Scientist: What is the target, and where does the binder sit on it?

Colleague: It is bL21, a bacterial protein of the large ribosomal subunit; the sequence may cover only one domain. The site is mostly a strand surface: V4, then Q11, Y12 and K13, then L39, M40 and F42, then I49 and V51. Loop residues A45, E46 and H53 border it. So it is largely greasy, with an acidic E46 and a basic K13 among the polar residues.

Scientist: Here are the sequences I am starting from, the binder being a nanobody numbered straight along its chain.
Target: MYAVINFKGHQYKVKEGDKFVVNRLETEEGKNLTVKEVLMTFDEAETDIKVGHPFVEGGKVELKVLSHRLGDKIRVFKMKAKKRYMRNKGHRQNETVVEVVKIG
Starting binder: EVQLVESGGGLVQAGESLRLSCAASGSISDYKYMGWYRQPPGKQREGVAAIVILDFIVYAESVKGRFAISKANAKNTVYLQMNSLRPEDTAVYYCKVIIGYDEYWGQGTQVTVSS

Structure prediction before any mutation:
């Protein structure tokens, strides 16, 4: 079974067992959290499709927090109005890895 | 009411390609689901590929990397590009669209892949 969820301002297509990365959460490693903003659910055979109004009634996705980490280094370019030089600045986003434990 | 008409089916040899089209008689700009199903001989209808809300795309495992679904809103049309066709892809292919909460099906187009 798949779901399309809205979580912390982002949308994800997920199925049970999926792991994905989000911005750092307050939830401790090993703890679960429930997402109720479920936009759509459907099975792998696509025979049972539920569409939300805007959210599927009774729809939920249970996530497990697997770890908290710093993400890959990304470049942040700053430009001045009368450009003298481009500044290459490293940045790492605080991240949380979650696992989809259950849909429904 | 929206009517869906599939086209582009036919008889081809294994390894060849076909492109299926599904033309809608009305606007598909507010779709929730646009997808392709197939019914192999003697088997139940199964999902093949879909564009779901927010343009997320889903493929059946058996067609990943070989088939590509796309759409043209200006033409109210959904496409299925089928590459590297195999005899097991032989089926009647159906288009399905969900607009609002109404489900629409096409009549189907036959695809036959000979070895």
């Amino acid at each position: 079974m798949y779901a399309v969820i809205n979580f912390k301002g982002h949308q994800y297509k997920v199925k049970e067992g999926d792991k994905f990365v989000v911005n750092r959460l307050e939830t401790e490693e090993g703890k679960n959290l429930t997402v109720k903003e479920v936009l759509m659910t459907f099975d792998e055979a696509e025979t049972d499709i539920k569409v939300g109004h805007p959210f599927v009634e009774g729809g939920k996705v249970e996530l497990k927090v697997l770890s908290h980490r710093l993400g890959d280094k990304i470049r942040v370019f700053k430009m001045k109005a009368k450009k003298r030089y481009m500044r290459n600045k490293g940045h790492r986003q605080n991240e949380t890895v979650v696992e989809v434990v259950k849909i429904g | 009411e929206v009517q869906l008409v599939e086209s582009g089916g036919g008889l081809v040899q294994a390894g060849e390609s076909l492109r299926l089209s599904c033309a809608a008689s009305g606007s598909i700009s507010d779709y929730k689901y646009m997808g392709w199903y197939r019914q192999p001989p003697g088997k139940q209808r199964e999902g093949v590929a879909a564009i779901v809300i927010l343009d997320f795309i889903v493929y059946a495992e058996s067609v990943k990397g070989r088939f590509a679904i796309s759409k043209a809103n200006a033409k109210n049309t959904v496409y299925l590009q089928m590459n590297s066709l195999r005899p097991e892809d032989t089926a009647v292919y159906y288009c399905k669209v969900i607009i609002g909460y109404d489900e629409y099906w096409g009549q189907g187009t036959q695809v036959t892949v000979s070895s």

Colleague: In that binder, CDR2 covers V4 through F42, with I53 against V4, L39 and M40, and F56 against V4, Q11, Y12 and K13. Y33 in CDR1 and I98 in CDR3 meet the I49 side, and Y101 in CDR3 reaches V51 and H53. Keep in mind that the structures are modelled and each verdict on binding comes from a computed estimate of the interface, not from an experiment.

Scientist: The starting design is the incumbent, then. First mutant: L54D in CDR2 with K96Y in CDR3. Improvement or regression?

Colleague: A regression, and a large one by prediction. The incumbent's L54 lies against the target's Q11, while K96 only grazes E46 and I49. The mutant has no pose reliable enough to show new contacts. A charged D54 probably gives up greasy contact, but the two replacements can't be separated.

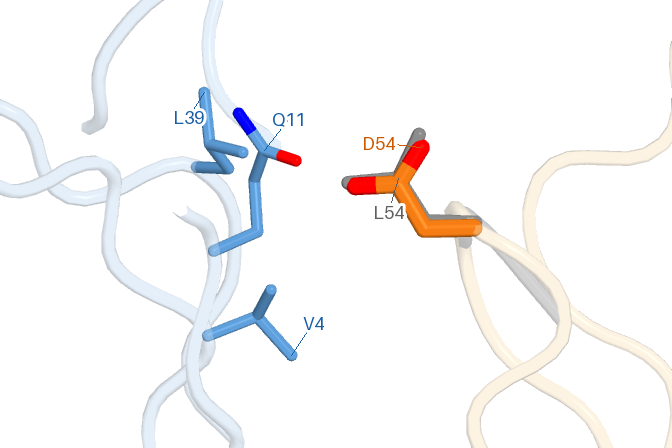
L54D, with the old side chain in gray, the new one in orange and the target's V4, Q11 and L39 in blue, laid onto the earlier design's pose. Throughout, dashed lines are the polar contacts of just the one model drawn; the text counts only contacts that most of the models share.

Scientist: Next, I53R in CDR2 with Y101E in CDR3. Favourable or unfavourable?

Colleague: Unfavourable, by a wide predicted margin. I53 nestles against V4, L39 and M40; Y101 covers V51 and H53 and hydrogen-bonds to H53 and to the backbone of G52. The model can't place the mutant with confidence. Putting charge against greasy residues is a likely cause, with the blame unassigned between the two.

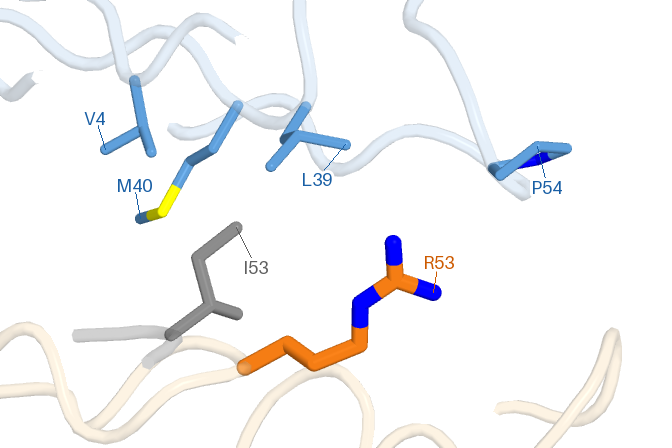
I53R beside the target's V4, L39, M40 and P54.

Scientist: Now Y33M in CDR1 with I98V in CDR3. Would that bind weaker than the incumbent, or stronger?

Colleague: Weaker, the model expects, though the drop is not among the largest. Y33 packs against M40, E46 and I49 and hydrogen-bonds to E46; I98 rests on I49. The mutant's own contacts are too uncertain to read. Methionine can't make the tyrosine side chain's hydrogen bond, which may contribute, as may the smaller V98.

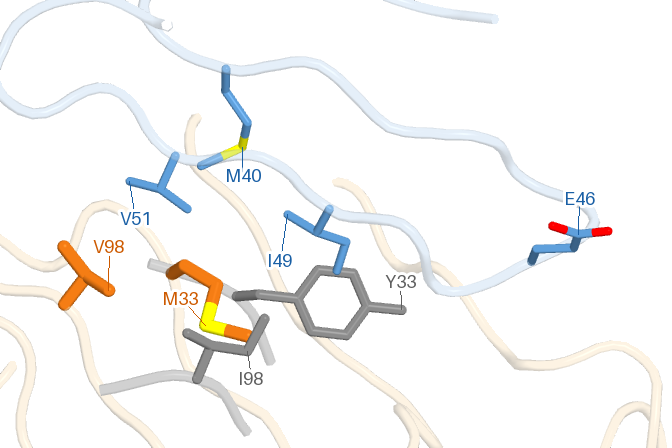
Y33M and I98V beside the target's M40, E46, I49 and V51.

Scientist: Same CDR1 position, another aromatic: Y33W, with V52I in CDR2. Gain, loss or no real change?

Colleague: A gain, and a large one in the prediction. This mutant becomes the incumbent, carrying both replacements. W33 keeps M40, E46 and I49 and adds F42, though the hydrogen bond to E46 goes. I52 touches the same M40 and F42 as V52 did. Tryptophan's larger aromatic surface plausibly outweighs the lost bond, but V52I could share the credit.

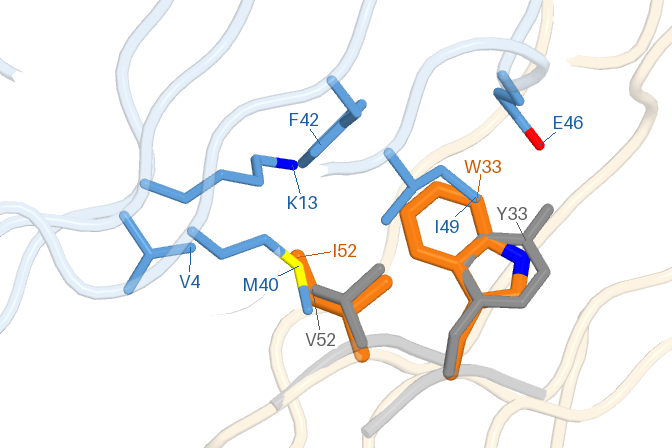
Y33W and V52I beside the target's V4, K13, M40, F42, E46 and I49.

Scientist: On that background, A50G in CDR2 with Y101H in CDR3. Does it disrupt binding?

Colleague: Yes, binding is predicted to be weaker, so the incumbent stays. Position 50 only brushes E46 either way. Y101 packs on V51 and H53 and bonds to H53; H101 keeps the bond and H53 but loses V51. The binder's G47 even gains a backbone-to-backbone hydrogen bond with A45, which evidently doesn't compensate. The smaller H101 covering less surface is one possible reason.

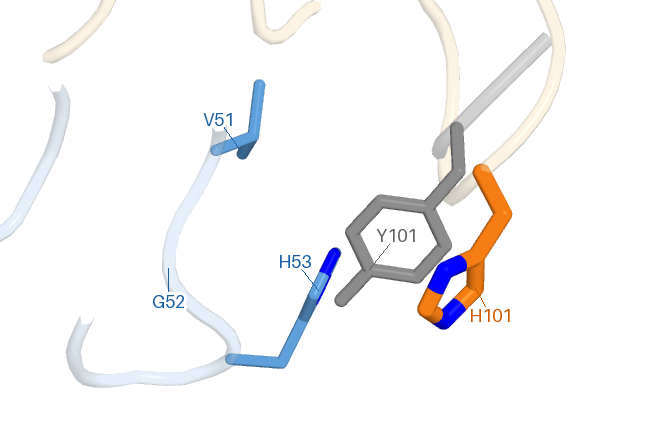
Y101H beside the target's V51, G52 and H53.

Scientist: A single replacement now, I99L in CDR3. Improvement or regression?

Colleague: An improvement, by the prediction, and L99 is carried forward. The contacts don't explain it: neither I99 nor L99 holds a steady contact with the target, and Y101 even loses its hydrogen bond to H53. I would leave the cause open.

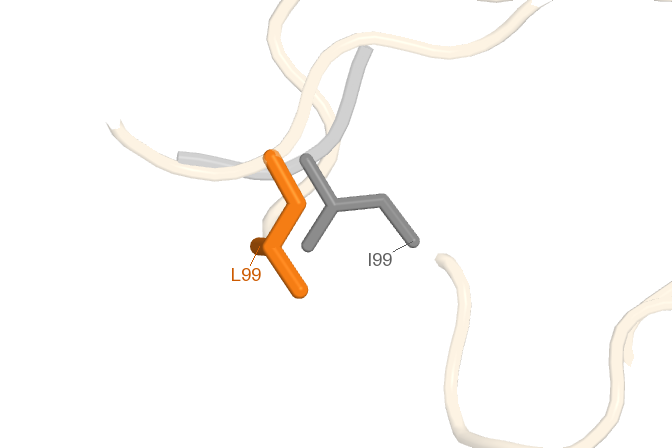
I99L, with no target residue close enough to be drawn.

Scientist: Then S29G and W33E, both in CDR1. Favourable or unfavourable?

Colleague: Unfavourable, with a large predicted loss. S29 has no steady target contact, whereas W33 covers M40, F42, E46 and I49. No trustworthy arrangement emerges for the mutant. An acidic E33 would swap aromatic surface for a charge that E46 should repel, a likely reason, although S29G came along too.

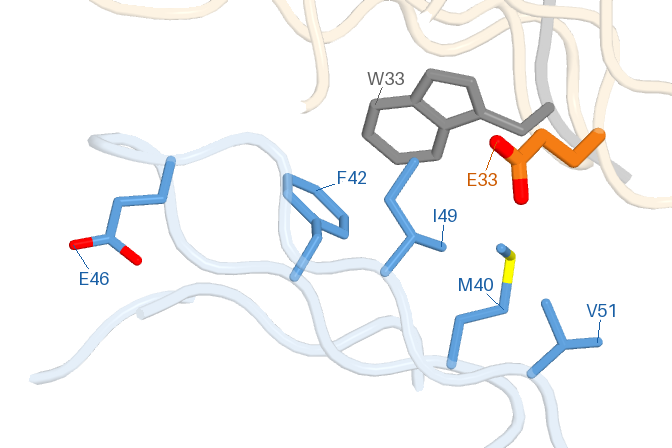
W33E beside the target's M40, F42, E46, I49 and V51.

Scientist: Back to CDR2 for L54N with I57W. Weaker than the incumbent, or stronger?

Colleague: Much weaker, according to the model. L54 packs on Q11, and I57 contributes a hydrogen bond from its backbone to K13. How the mutant would sit is unclear. N54 is more polar than leucine and W57 far bulkier than isoleucine; either might upset this stretch.

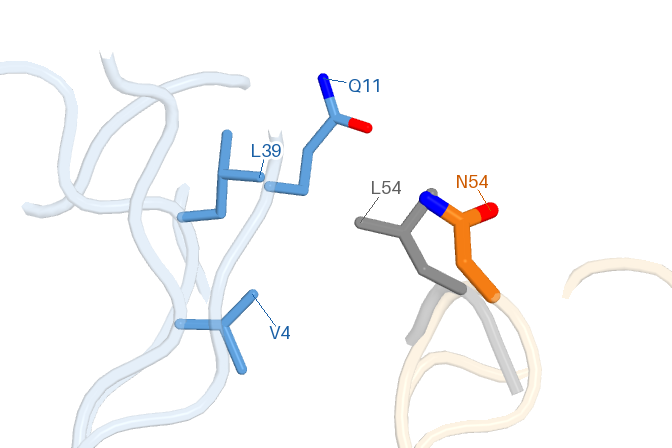
L54N beside the target's V4, Q11 and L39, laid onto the earlier design's pose.

Scientist: Say we put in I53Y and V58A, both in CDR2. Gain, loss or no real change?

Colleague: A loss, and a heavy one as predicted. I53 sits against V4, L39 and M40, and V58 against F42. The model commits to no placement for the mutant. Tyrosine is greasy in part but much larger than isoleucine, so it may not fit where I53 did, while A58 offers less surface. Which matters more is unknown.

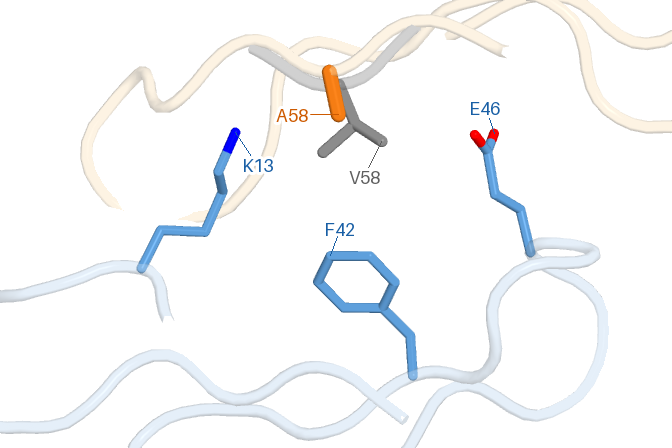
V58A beside the target's K13, F42 and E46, laid onto the earlier design's pose.

Scientist: Something smaller at 53, then: I53T, with K96S in CDR3. Would it disrupt binding?

Colleague: Yes, severely, in the prediction. I53 has the same three greasy neighbours, and K96 still makes only marginal contact with E46 and I49. The mutant's new contacts can't be trusted. Threonine is smaller and more polar than isoleucine, which probably hurts, but K96S also removes a positive charge near E46.

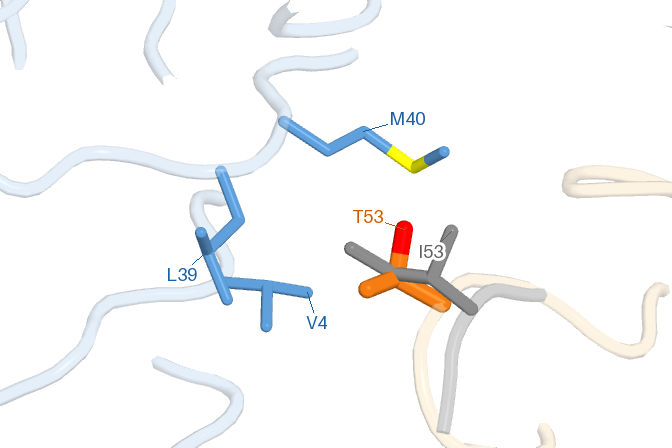
I53T beside the target's V4, L39 and M40, laid onto the earlier design's pose.

Scientist: Next a lone replacement, F56V in CDR2. Improvement or regression?

Colleague: A regression, predicted to be large, and here only one residue can be responsible. F56 spans V4, Q11, Y12 and K13. With V56 the model no longer finds a dependable pose. Valine is greasy too, so the likely shortfall is size and the lost aromatic ring.

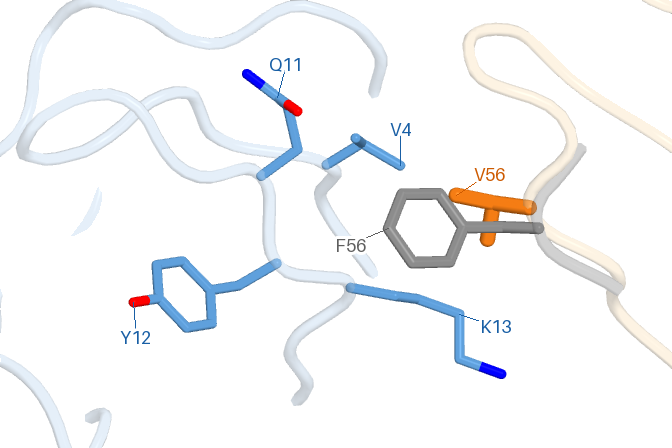
F56V beside the target's V4, Q11, Y12 and K13.

Scientist: And I53E in CDR2 with I98S in CDR3: favourable or unfavourable?

Colleague: Unfavourable, again by a large predicted margin. I53 keeps to V4, L39 and M40, and I98 now packs on both I49 and V51. Nothing firm can be said of the mutant's contacts. Both replacements put polar side chains where greasy ones were, so either or both may be at fault.

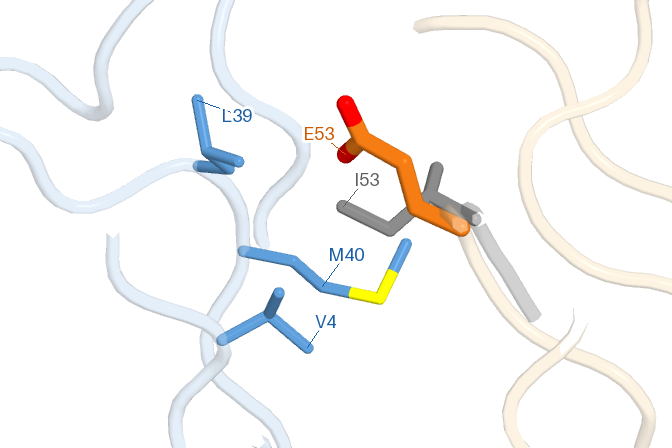
I53E beside the target's V4, L39 and M40, laid onto the earlier design's pose.

Scientist: What about returning CDR1 to tyrosine, W33Y, together with I53P in CDR2? Weaker or stronger?

Colleague: Far weaker, by the model's estimate. W33 covers M40, F42, E46 and I49; I53 covers V4, L39 and M40. The mutant gets no secure pose. Y33 served in the starting design, so the rigid proline is a reasonable suspect, but this pair can't prove it.

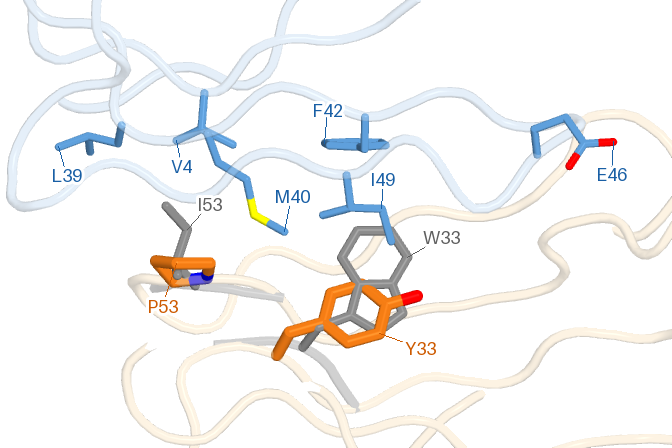
W33Y and I53P beside the target's V4, L39, M40, F42, E46 and I49.

Scientist: Position 56 again, with a larger aliphatic: F56L, plus G100L in CDR3. Gain, loss or no real change?

Colleague: A predicted loss, plain rather than large. L56 holds on to V4 but lets go of Q11, Y12 and K13. Position 100 merely skims H53 before and after. Leucine lacks the aromatic ring's reach, the likelier reason, though G100L isn't cleared.

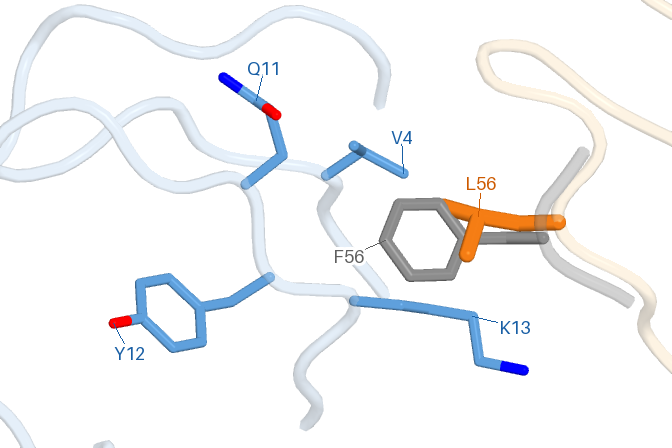
F56L beside the target's V4, Q11, Y12 and K13.

Scientist: Now L54Y with Y59N, both in CDR2. Would they disrupt binding?

Colleague: No, binding is predicted to improve, and both replacements join the incumbent. Y54 keeps Q11 and adds L39. N59 lightly touches E46, where Y59 had no steady contact, and V58 now packs on E46 as well as F42. The broader aromatic Y54 may well help, but Y59N shares the claim.

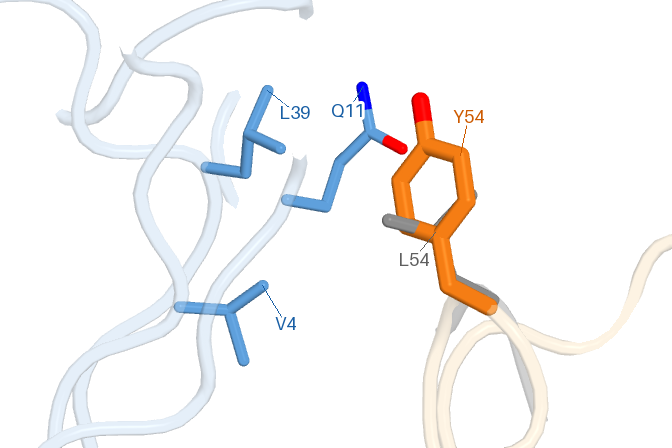
L54Y beside the target's V4, Q11 and L39.

Scientist: Last, Y54H alone. Improvement or regression over that incumbent?

Colleague: Neither; it is predicted to perform about the same, so Y54 stays. H54 still packs on Q11 but drops L39. Histidine is also a ring, if a smaller one, which may be why so little changes.

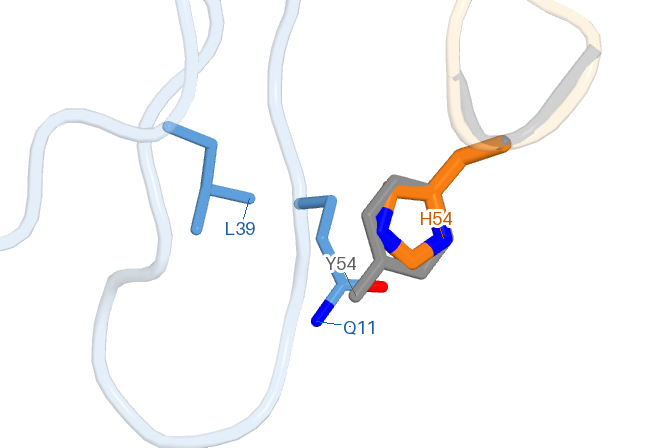
Y54H beside the target's Q11 and L39.

Scientist: So which design ends up best overall?

Colleague: The one carrying Y33W, V52I, I99L, L54Y and Y59N, predicted to bind far better than the starting design.
Final binder: EVQLVESGGGLVQAGESLRLSCAASGSISDYKWMGWYRQPPGKQREGVAAIIIYDFIVNAESVKGRFAISKANAKNTVYLQMNSLRPEDTAVYYCKVILGYDEYWGQGTQVTVSS

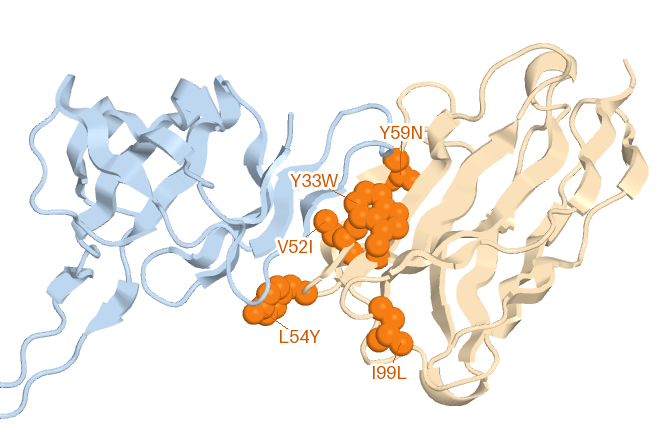
The whole final complex, target in pale blue and binder in pale orange, with the side chains that differ from the start as orange spheres.

Scientist: What does this target want from a binder, then?

Colleague: The predictions favor a greasy, well-filled CDR2. The firmest lesson is F56: valine alone costs a lot, and leucine, in a pair, also loses, so keep a large aromatic against V4, Q11, Y12 and K13. At 53, keep isoleucine against V4, L39 and M40. Arginine, tyrosine, threonine, glutamate and proline all appear in mutants that fall badly, though always with a partner.

At 33, a broad aromatic over M40, F42, E46 and I49 looks best, tryptophan above all, with V52I possibly sharing that credit. At 54, a ring over Q11 seems to suit: tyrosine and histidine come out level, while aspartate and asparagine appear only in losing pairs.

Around I49, V51 and H53, the predictions favor keeping I98 and Y101, on paired evidence only. The backbone bonds from I57 to K13 and between G47 and A45 are worth preserving, as is Y37, which packs on E46 and bonds to its backbone. L99 helps for reasons the contacts don't show.

What to avoid is new charge at 33, 53, 54 or 101: every mutant that tries it drops by a large margin, though never as a lone replacement. Shrinking F56 is the other clear risk.